# Changes to a nanobody against an actinomycete amino acid-binding protein

The starting design is a 123-residue nanobody modelled against an amino acid-binding protein from unclassified Actinomycetota, possibly a single domain of it. All structures are computed, and each outcome reflects a prediction about the interface, not a measured affinity.

Target: MATDLTIMIHDRPGAAADVADALGRSDVNIEGVCCTPSDGYGELHVVVADAARAREALHQAGIKVTDEREVLLLDVEDRPGVLADIARRVADAGVNLATLYLATSTRLVLGAEDLDGLRRAVS

Starting nanobody: QVQLVESGGGLAKPGGSLRLSCVATGTISDHNFMGWYRQAPGKDRELVAEIYDAGRTNYADSVKGRFTISRDDAKNAVYLQMSDLKSEDTAVYYCNIVDFLPTGGKIEPYRYWGQGTRVTVSS

A model of the two together, with the target as the first chain:
Amino acid sequence: MATDLTIMIHDRPGAAADVADALGRSDVNIEGVCCTPSDGYGELHVVVADAARAREALHQAGIKVTDEREVLLLDVEDRPGVLADIARRVADAGVNLATLYLATSTRLVLGAEDLDGLRRAVS
Amino acid sequence: QVQLVESGGGLAKPGGSLRLSCVATGTISDHNFMGWYRQAPGKDRELVAEIYDAGRTNYADSVKGRFTISRDDAKNAVYLQMSDLKSEDTAVYYCNIVDFLPTGGKIEPYRYWGQGTRVTVSS
């Protein structure tokens, strides 16, 4: 289990770098990241193992964490069809994915309101 | 309905100072960015300064070291202290607030603008 942190950033050069710099200075590894643009801003998601340390690092840099969500980091093989297989298993279990993206080291980030159902579906 | 009321504009001599104020009425969440933009005649509106809810600031290069943005969350107010004014600072200054609200499982920015306050810097 890991934590997905939501951070609102401007859609300008350097905004994501500022977040990454703040985390790196506190030795917080970014396990995965994605960003969704929204009307001149970005909804940046970073996955971290130590949410409390990450929150403190970002606060010291003047950056607010908008939301936190517990997510699954799933080790997967890097081959054609793996995501389709996993997504099918989750769907067959009746679990709706709230978030899905790639992490480092050949892992998937999976989030759902029914996190326990999600965990069972991919076990 | 959020409404923004600017004040503090006027006439200044080069090298002078002015302090702009903007007060928001209505309900704003605790997750918002506040800022000042300006528009000179015949030019596009440009960012002057912004301040995040957790205190991080950003300034246009042309005003760094001369202008200071600050906020007072108890009053829903944002301020721009302008020092060492130059003729190129002549513009209409607009208060801006971006309120980040959860909508349908994501965070949406809602932008509010003031009517503007004129700043004229001339000999």

Numbering runs sequentially along each chain, without an antibody scheme. The nanobody's CDR1 and CDR3 cover target strands bearing Met8, Tyr41 and Thr66, while CDR2 reaches His10, the Asp18 helix and the loop from Gly62 to Lys64. Each variant is compared with the parent sequence, the best design up to that point. Changed residues always belong to the nanobody.

## Glu50→Asp and Phe100→Leu

Glu50 in CDR2 forms a salt bridge with target Arg12, and Phe100 in CDR3 rests on target Met8 and Tyr41. Predicted affinity is lower. The variant cannot be placed reliably; either smaller side chain may fall short of its partners.

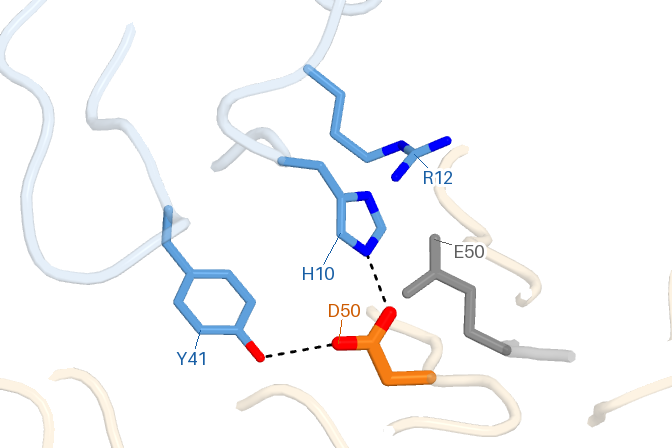
Glu50→Asp near target His10, Arg12 and Tyr41, with the old side chain gray, the new one orange and target residues blue. These views use one predicted model apiece and draw its polar contacts as dashes; only those that persist from model to model count as bonds in the text.

## Pro109→Leu

Pro109 in CDR3 lies against target Ser38 and Tyr41. Leucine is predicted to boost binding and is carried forward. It only grazes target Ser38, Asp39 and Tyr41, while nanobody Ile107 trades target Thr66 for Thr6 and nanobody His31 loses contacts. These shifts do not clearly explain the gain.

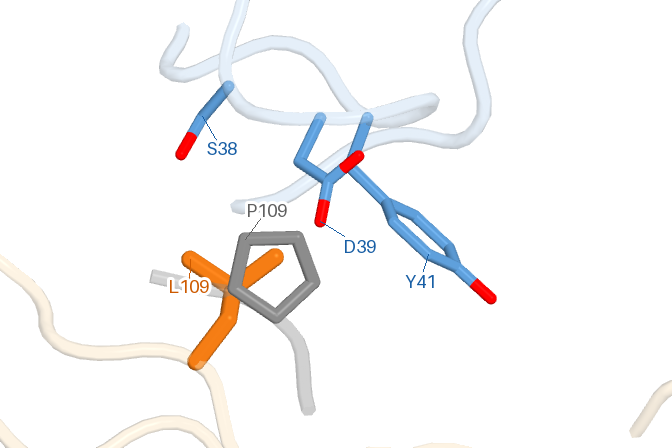
Pro109→Leu beside target Ser38, Asp39 and Tyr41.

## Phe33→Leu and Asp53→Asn

Phe33 in CDR1 contacts target Met8 and Tyr41, and Asp53 in CDR2 lies against target Lys64. The pair is expected to hurt greatly, and no dependable pose emerges. Losing the aromatic ring, the charge near Lys64, or both could be responsible.

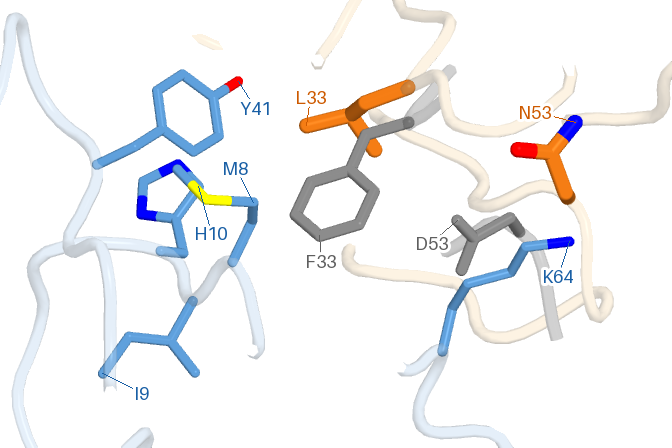
Phe33→Leu and Asp53→Asn with target Met8, Ile9, His10, Tyr41 and Lys64.

## Tyr52→Thr

Tyr52 in CDR2 now only brushes target His10, Arg12 and Gly62. With threonine, predicted affinity is higher, and this variant becomes the parent sequence. Thr52 hardly reaches target His10, but nanobody Phe33 gains contact with that histidine and Glu50 hydrogen-bonds to it. Removing the bulky ring may let these neighbors approach, although nanobody Ala54 and Arg56 give up some contacts.

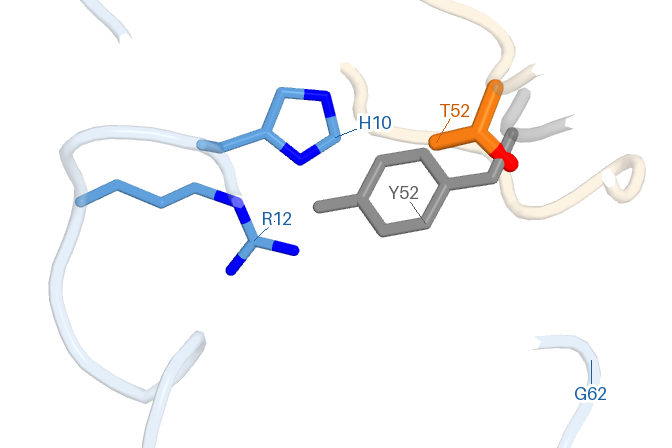
Tyr52→Thr near target His10, Arg12 and Gly62.

## Arg56→Leu

Arg56 in CDR2 makes a salt bridge with target Asp18, hydrogen-bonds to the Ala61 backbone and touches Gly62. The change is predicted to diminish binding. Leucine keeps only the Gly62 contact, suggesting that arginine's charged, hydrogen-bonding tip is what matters.

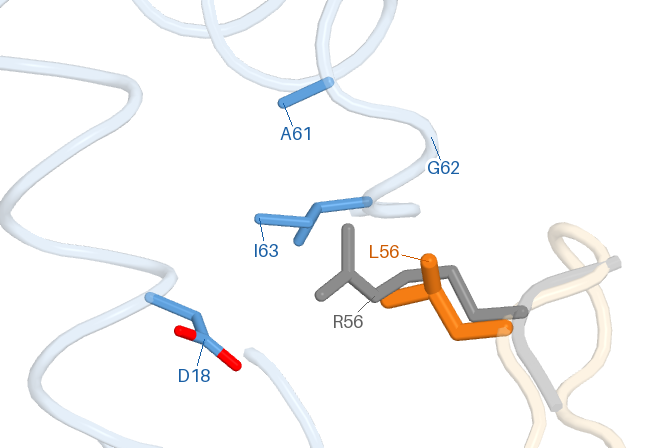
Arg56→Leu with target Asp18, Ala61, Gly62 and Ile63.

## Ile107→Ala and Arg111→Tyr

In CDR3, Ile107 covers target Thr6, Met8 and Glu43, while Arg111 binds target Asp39 through a salt bridge and a hydrogen bond to its backbone. Together the changes are expected to hurt. Ala107 makes only a backbone hydrogen bond to Glu43, and Tyr111 leans on target Asp39 and Tyr41 with no charge pairing. Either loss could outweigh the contacts gained elsewhere.

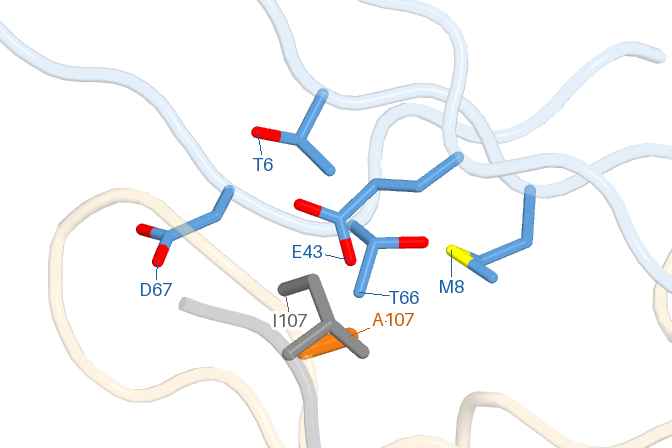
Ile107→Ala with target Thr6, Met8, Glu43, Thr66 and Asp67.

## Leu109→Asn

Leu109 sits against target Ser38. Predicted affinity is much lower with asparagine, and the binding pose becomes uncertain. As the two side chains are similar in size, this position probably needs nonpolar character.

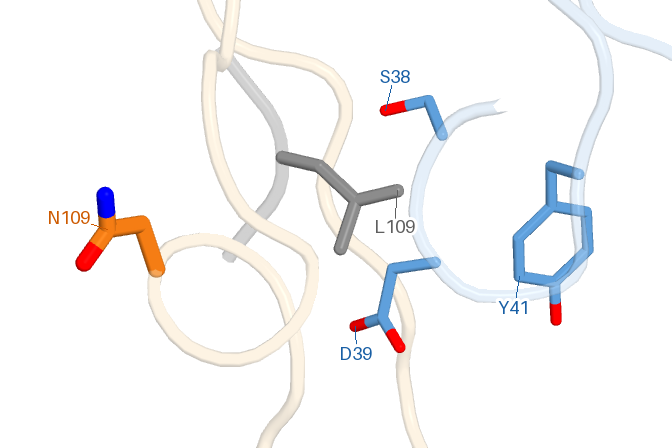
Leu109→Asn, overlaid on the parent's pose, near target Ser38, Asp39 and Tyr41.

## Glu50→Arg and Arg111→Ser

Glu50 hydrogen-bonds to target His10 and Tyr41, and Arg111 pairs with target Asp39. This variant is predicted to diminish binding sharply and has no reliable placement. Arg50 would bring positive charge near target Arg12, and Ser111 cannot form a salt bridge, but their effects are not separated.

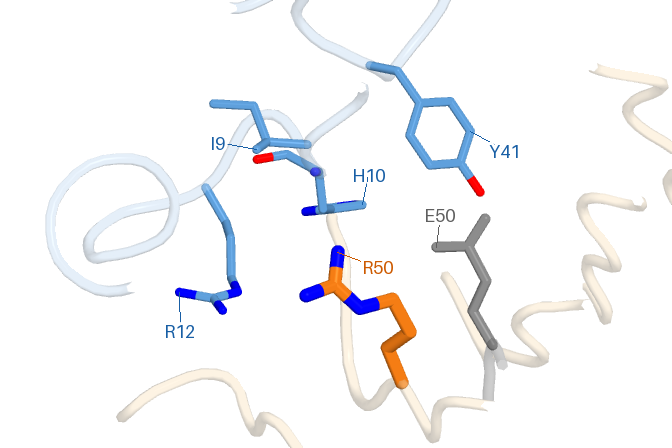
Glu50→Arg with target Ile9, His10, Arg12 and Tyr41.

## Ala54→Gly and Lys106→His

Ala54 in CDR2 touches target Gly62 and Ile63, whereas Lys106 in CDR3 has no consistent partner. The pair is expected to help, and both changes are kept. Gly54 skims target Gly62 and Lys64, and His106 skims target Glu43. The benefit may be indirect: nanobody Glu50, Ile107 and Leu109 regain interactions with target Arg12, Glu43 and Tyr41, respectively. Neither change can be credited alone.

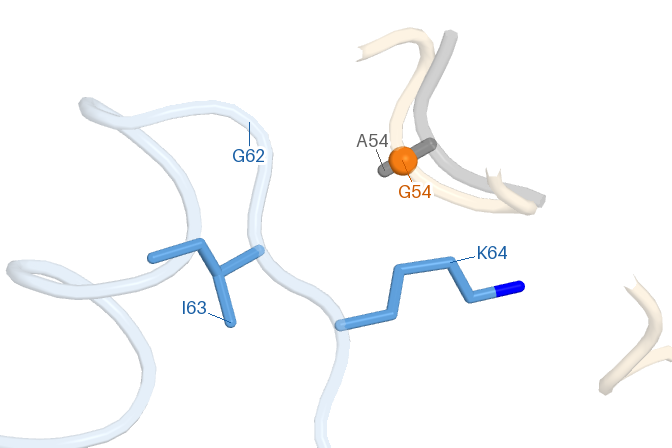
Ala54→Gly beside target Gly62, Ile63 and Lys64.

## His31→Gln and Phe100→Trp

His31 in CDR1 contacts target Thr66, and Phe100 lies on target Met8 and Tyr41. Predicted affinity falls steeply. Both replacements keep these partners, but the nanobody loses its Glu50 salt bridge and the Leu109 contact with target Ser38, while gaining contacts at target Lys64 and Asp18. The larger ring might shift the interface, though Gln31 may also contribute.

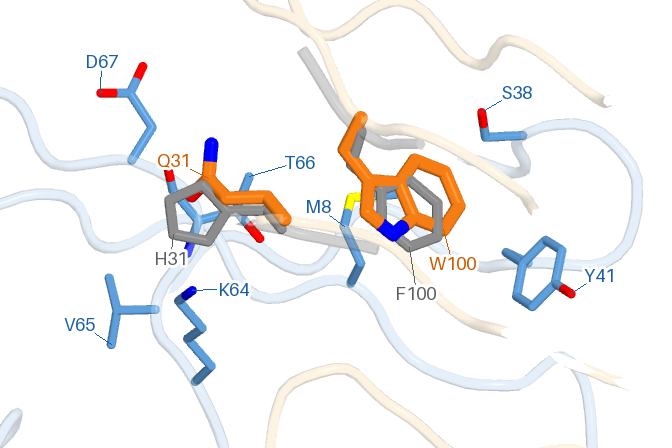
Phe100→Trp and His31→Gln with target Met8, Ser38, Tyr41 and Lys64 through Asp67.

## Asp30→Gly and Phe100→Tyr

The backbone of Asp30 in CDR1 hydrogen-bonds to target Lys64, and Phe100 spans target Met8 and Tyr41. These changes are expected to hurt substantially. Gly30 scarcely meets Lys64, Tyr100 exchanges Tyr41 for target Thr66, and the nanobody's Glu50 salt bridge disappears. A more flexible CDR1 or the added hydroxyl could be the cause.

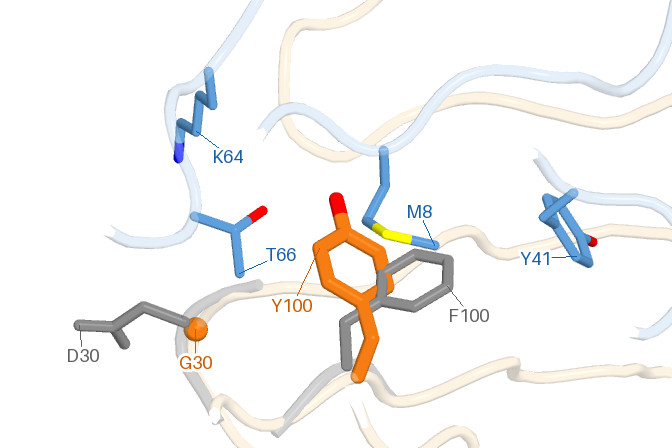
Phe100→Tyr and Asp30→Gly with target Met8, Tyr41, Lys64 and Thr66.

## Asp53→Lys and Leu109→Glu

Asp53 adjoins target Lys64, and Leu109 contacts target Ser38 and Tyr41. Predicted affinity is far lower, with no trustworthy pose. Each change plausibly brings like charges together: Lys53 near target Lys64, and Glu109 near target Asp39.

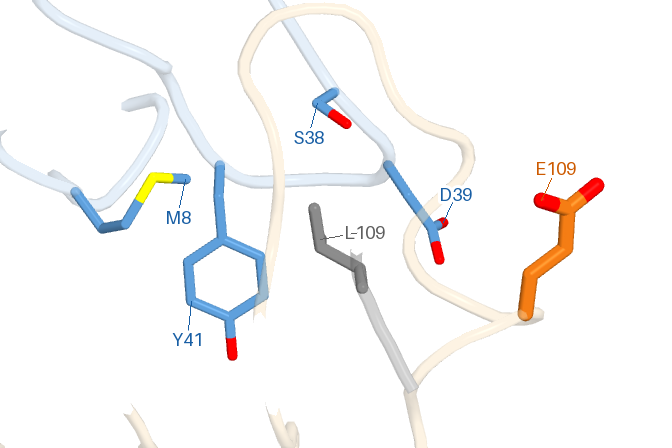
Leu109→Glu, overlaid on the parent's pose, with target Met8, Ser38, Asp39 and Tyr41.

## Asp53→Lys

Here Asp53, next to target Lys64, is changed alone. Lysine is predicted to diminish binding. It still touches Lys64, but nanobody Asp30 loses its hydrogen bond there, and Glu50 loses contacts with target His10 and Arg12 as Asn58 gains some. Negative charge probably suits position 53 better. The milder decline implies that Glu109 added to the preceding loss.

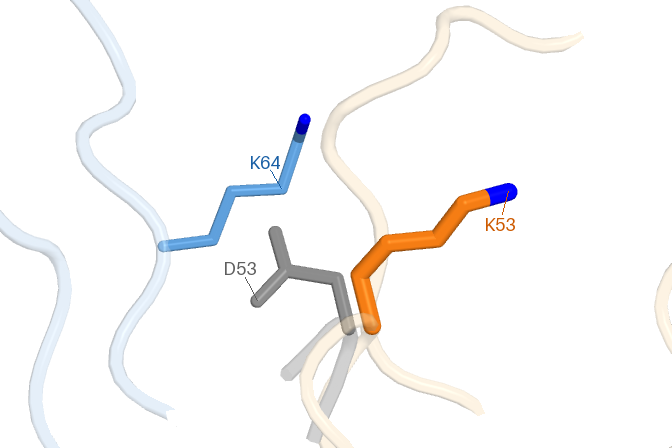
Asp53→Lys beside target Lys64.

## Asp53→Leu and Arg111→Lys

Asp53 borders target Lys64, and Arg111 binds target Asp39. A large drop in affinity is predicted. Lys111 preserves both the salt bridge and the hydrogen bond, whereas Leu53 stays against Lys64 and nanobody Asp30 again loses its bond to that residue. This points tentatively to position 53, without clearing Lys111.

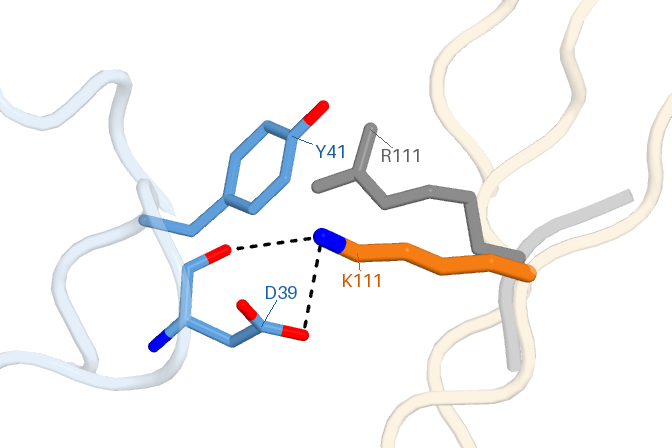
Arg111→Lys near target Asp39 and Tyr41.

## Asn58→Gly and Phe100→Tyr

Asn58 in CDR2 touches target Arg12, and Phe100 meets target Met8 and Tyr41. The combination is expected to hurt badly. Gly58 has no steady partner, and Tyr100 retains only Met8. Both variants containing Tyr100 lose its Tyr41 contact, suggesting that the hydroxyl fits poorly, although neither tests it alone.

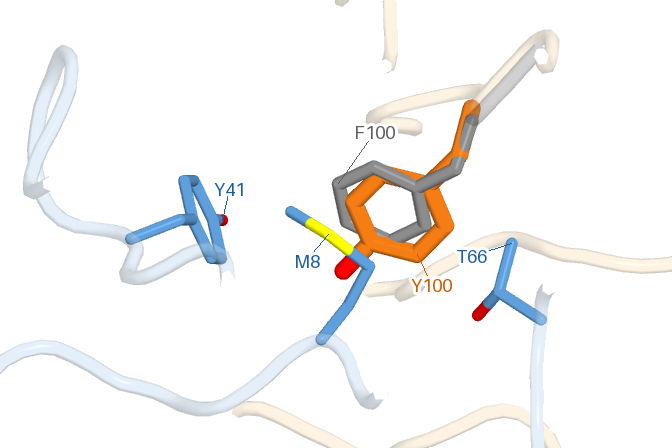
Phe100→Tyr with target Met8, Tyr41 and Thr66.

## Thr52→Glu and Leu109→Asp

Thr52 lightly touches target His10 and Gly62, while Leu109 rests against target Ser38 and Tyr41. Predicted affinity is much lower, and the pose is unresolved. This fits a nonpolar preference at position 109, but the longer, charged Glu52 could also interfere.

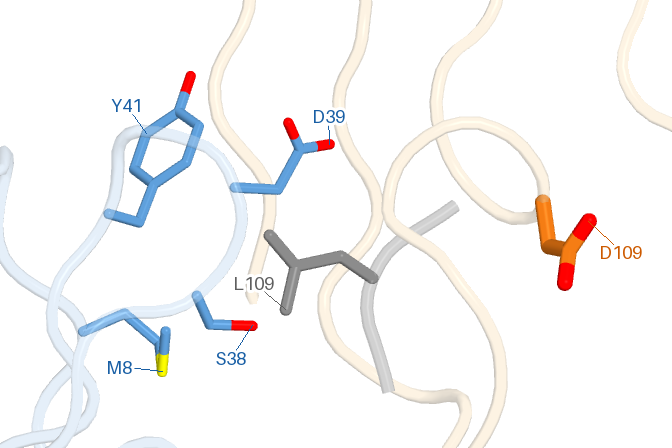
Leu109→Asp, overlaid on the parent's pose, with target Met8, Ser38, Asp39 and Tyr41.

## Asn58→Leu and Leu101→Ile

Asn58 contacts target Arg12, and Leu101 in CDR3 makes no lasting contact. The changes are predicted to boost binding, and both are retained. Leu58 lies against target His10 as well as Arg12, while Ile101 remains without a partner. Broader nonpolar contact may offset the loss of the nanobody's Glu50 salt bridge, though an indirect effect of Ile101 remains possible.

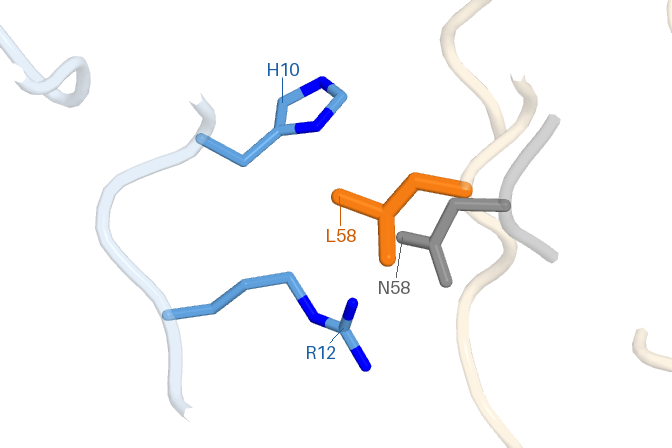
Asn58→Leu beside target His10 and Arg12.

## The resulting design

The best design overall carries Tyr52→Thr, Ala54→Gly, Asn58→Leu, Leu101→Ile, Lys106→His and Pro109→Leu. Its predicted affinity is far higher than that of the starting design, and its interface is modelled with confidence.

Final nanobody: QVQLVESGGGLAKPGGSLRLSCVATGTISDHNFMGWYRQAPGKDRELVAEITDGGRTLYADSVKGRFTISRDDAKNAVYLQMSDLKSEDTAVYYCNIVDFIPTGGHIELYRYWGQGTRVTVSS

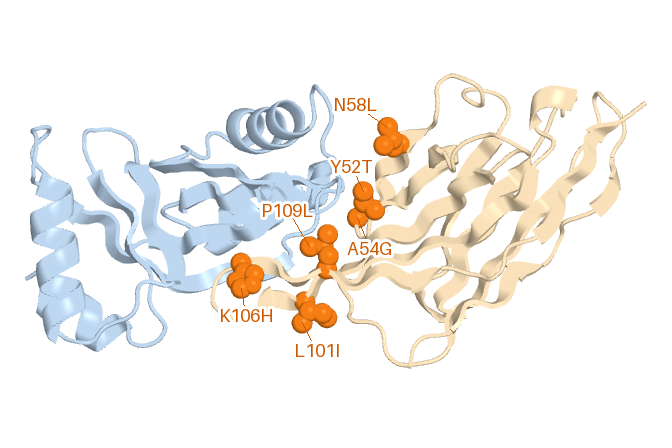
The final complex, with the target pale blue, the nanobody pale orange and side chains that differ from the start as orange spheres.

## What the target wants from a binder

The predictions favor nonpolar coverage of the target's strands around Met8 and Tyr41, supplied by nanobody Phe33, Val98, Phe100, Ile107 and Leu109. Around this patch they favor complementary charges: nanobody Arg56 facing target Asp18, Arg111 facing Asp39, and Asp53 near Lys64. Nanobody Glu50 hydrogen-bonds to target His10 and Tyr41, although its salt bridge with Arg12 appears dispensable. Near His10, a compact residue is favored at nanobody position 52, and probably leucine at 58.

The clearest things to avoid, each predicted to diminish binding on its own, are a polar asparagine at nanobody position 109, leucine at 56 and lysine at 53. Acidic residues at 109 and replacements of Phe33, Glu50, Phe100, Ile107 or Arg111 also look unfavorable, but that evidence comes only from paired changes.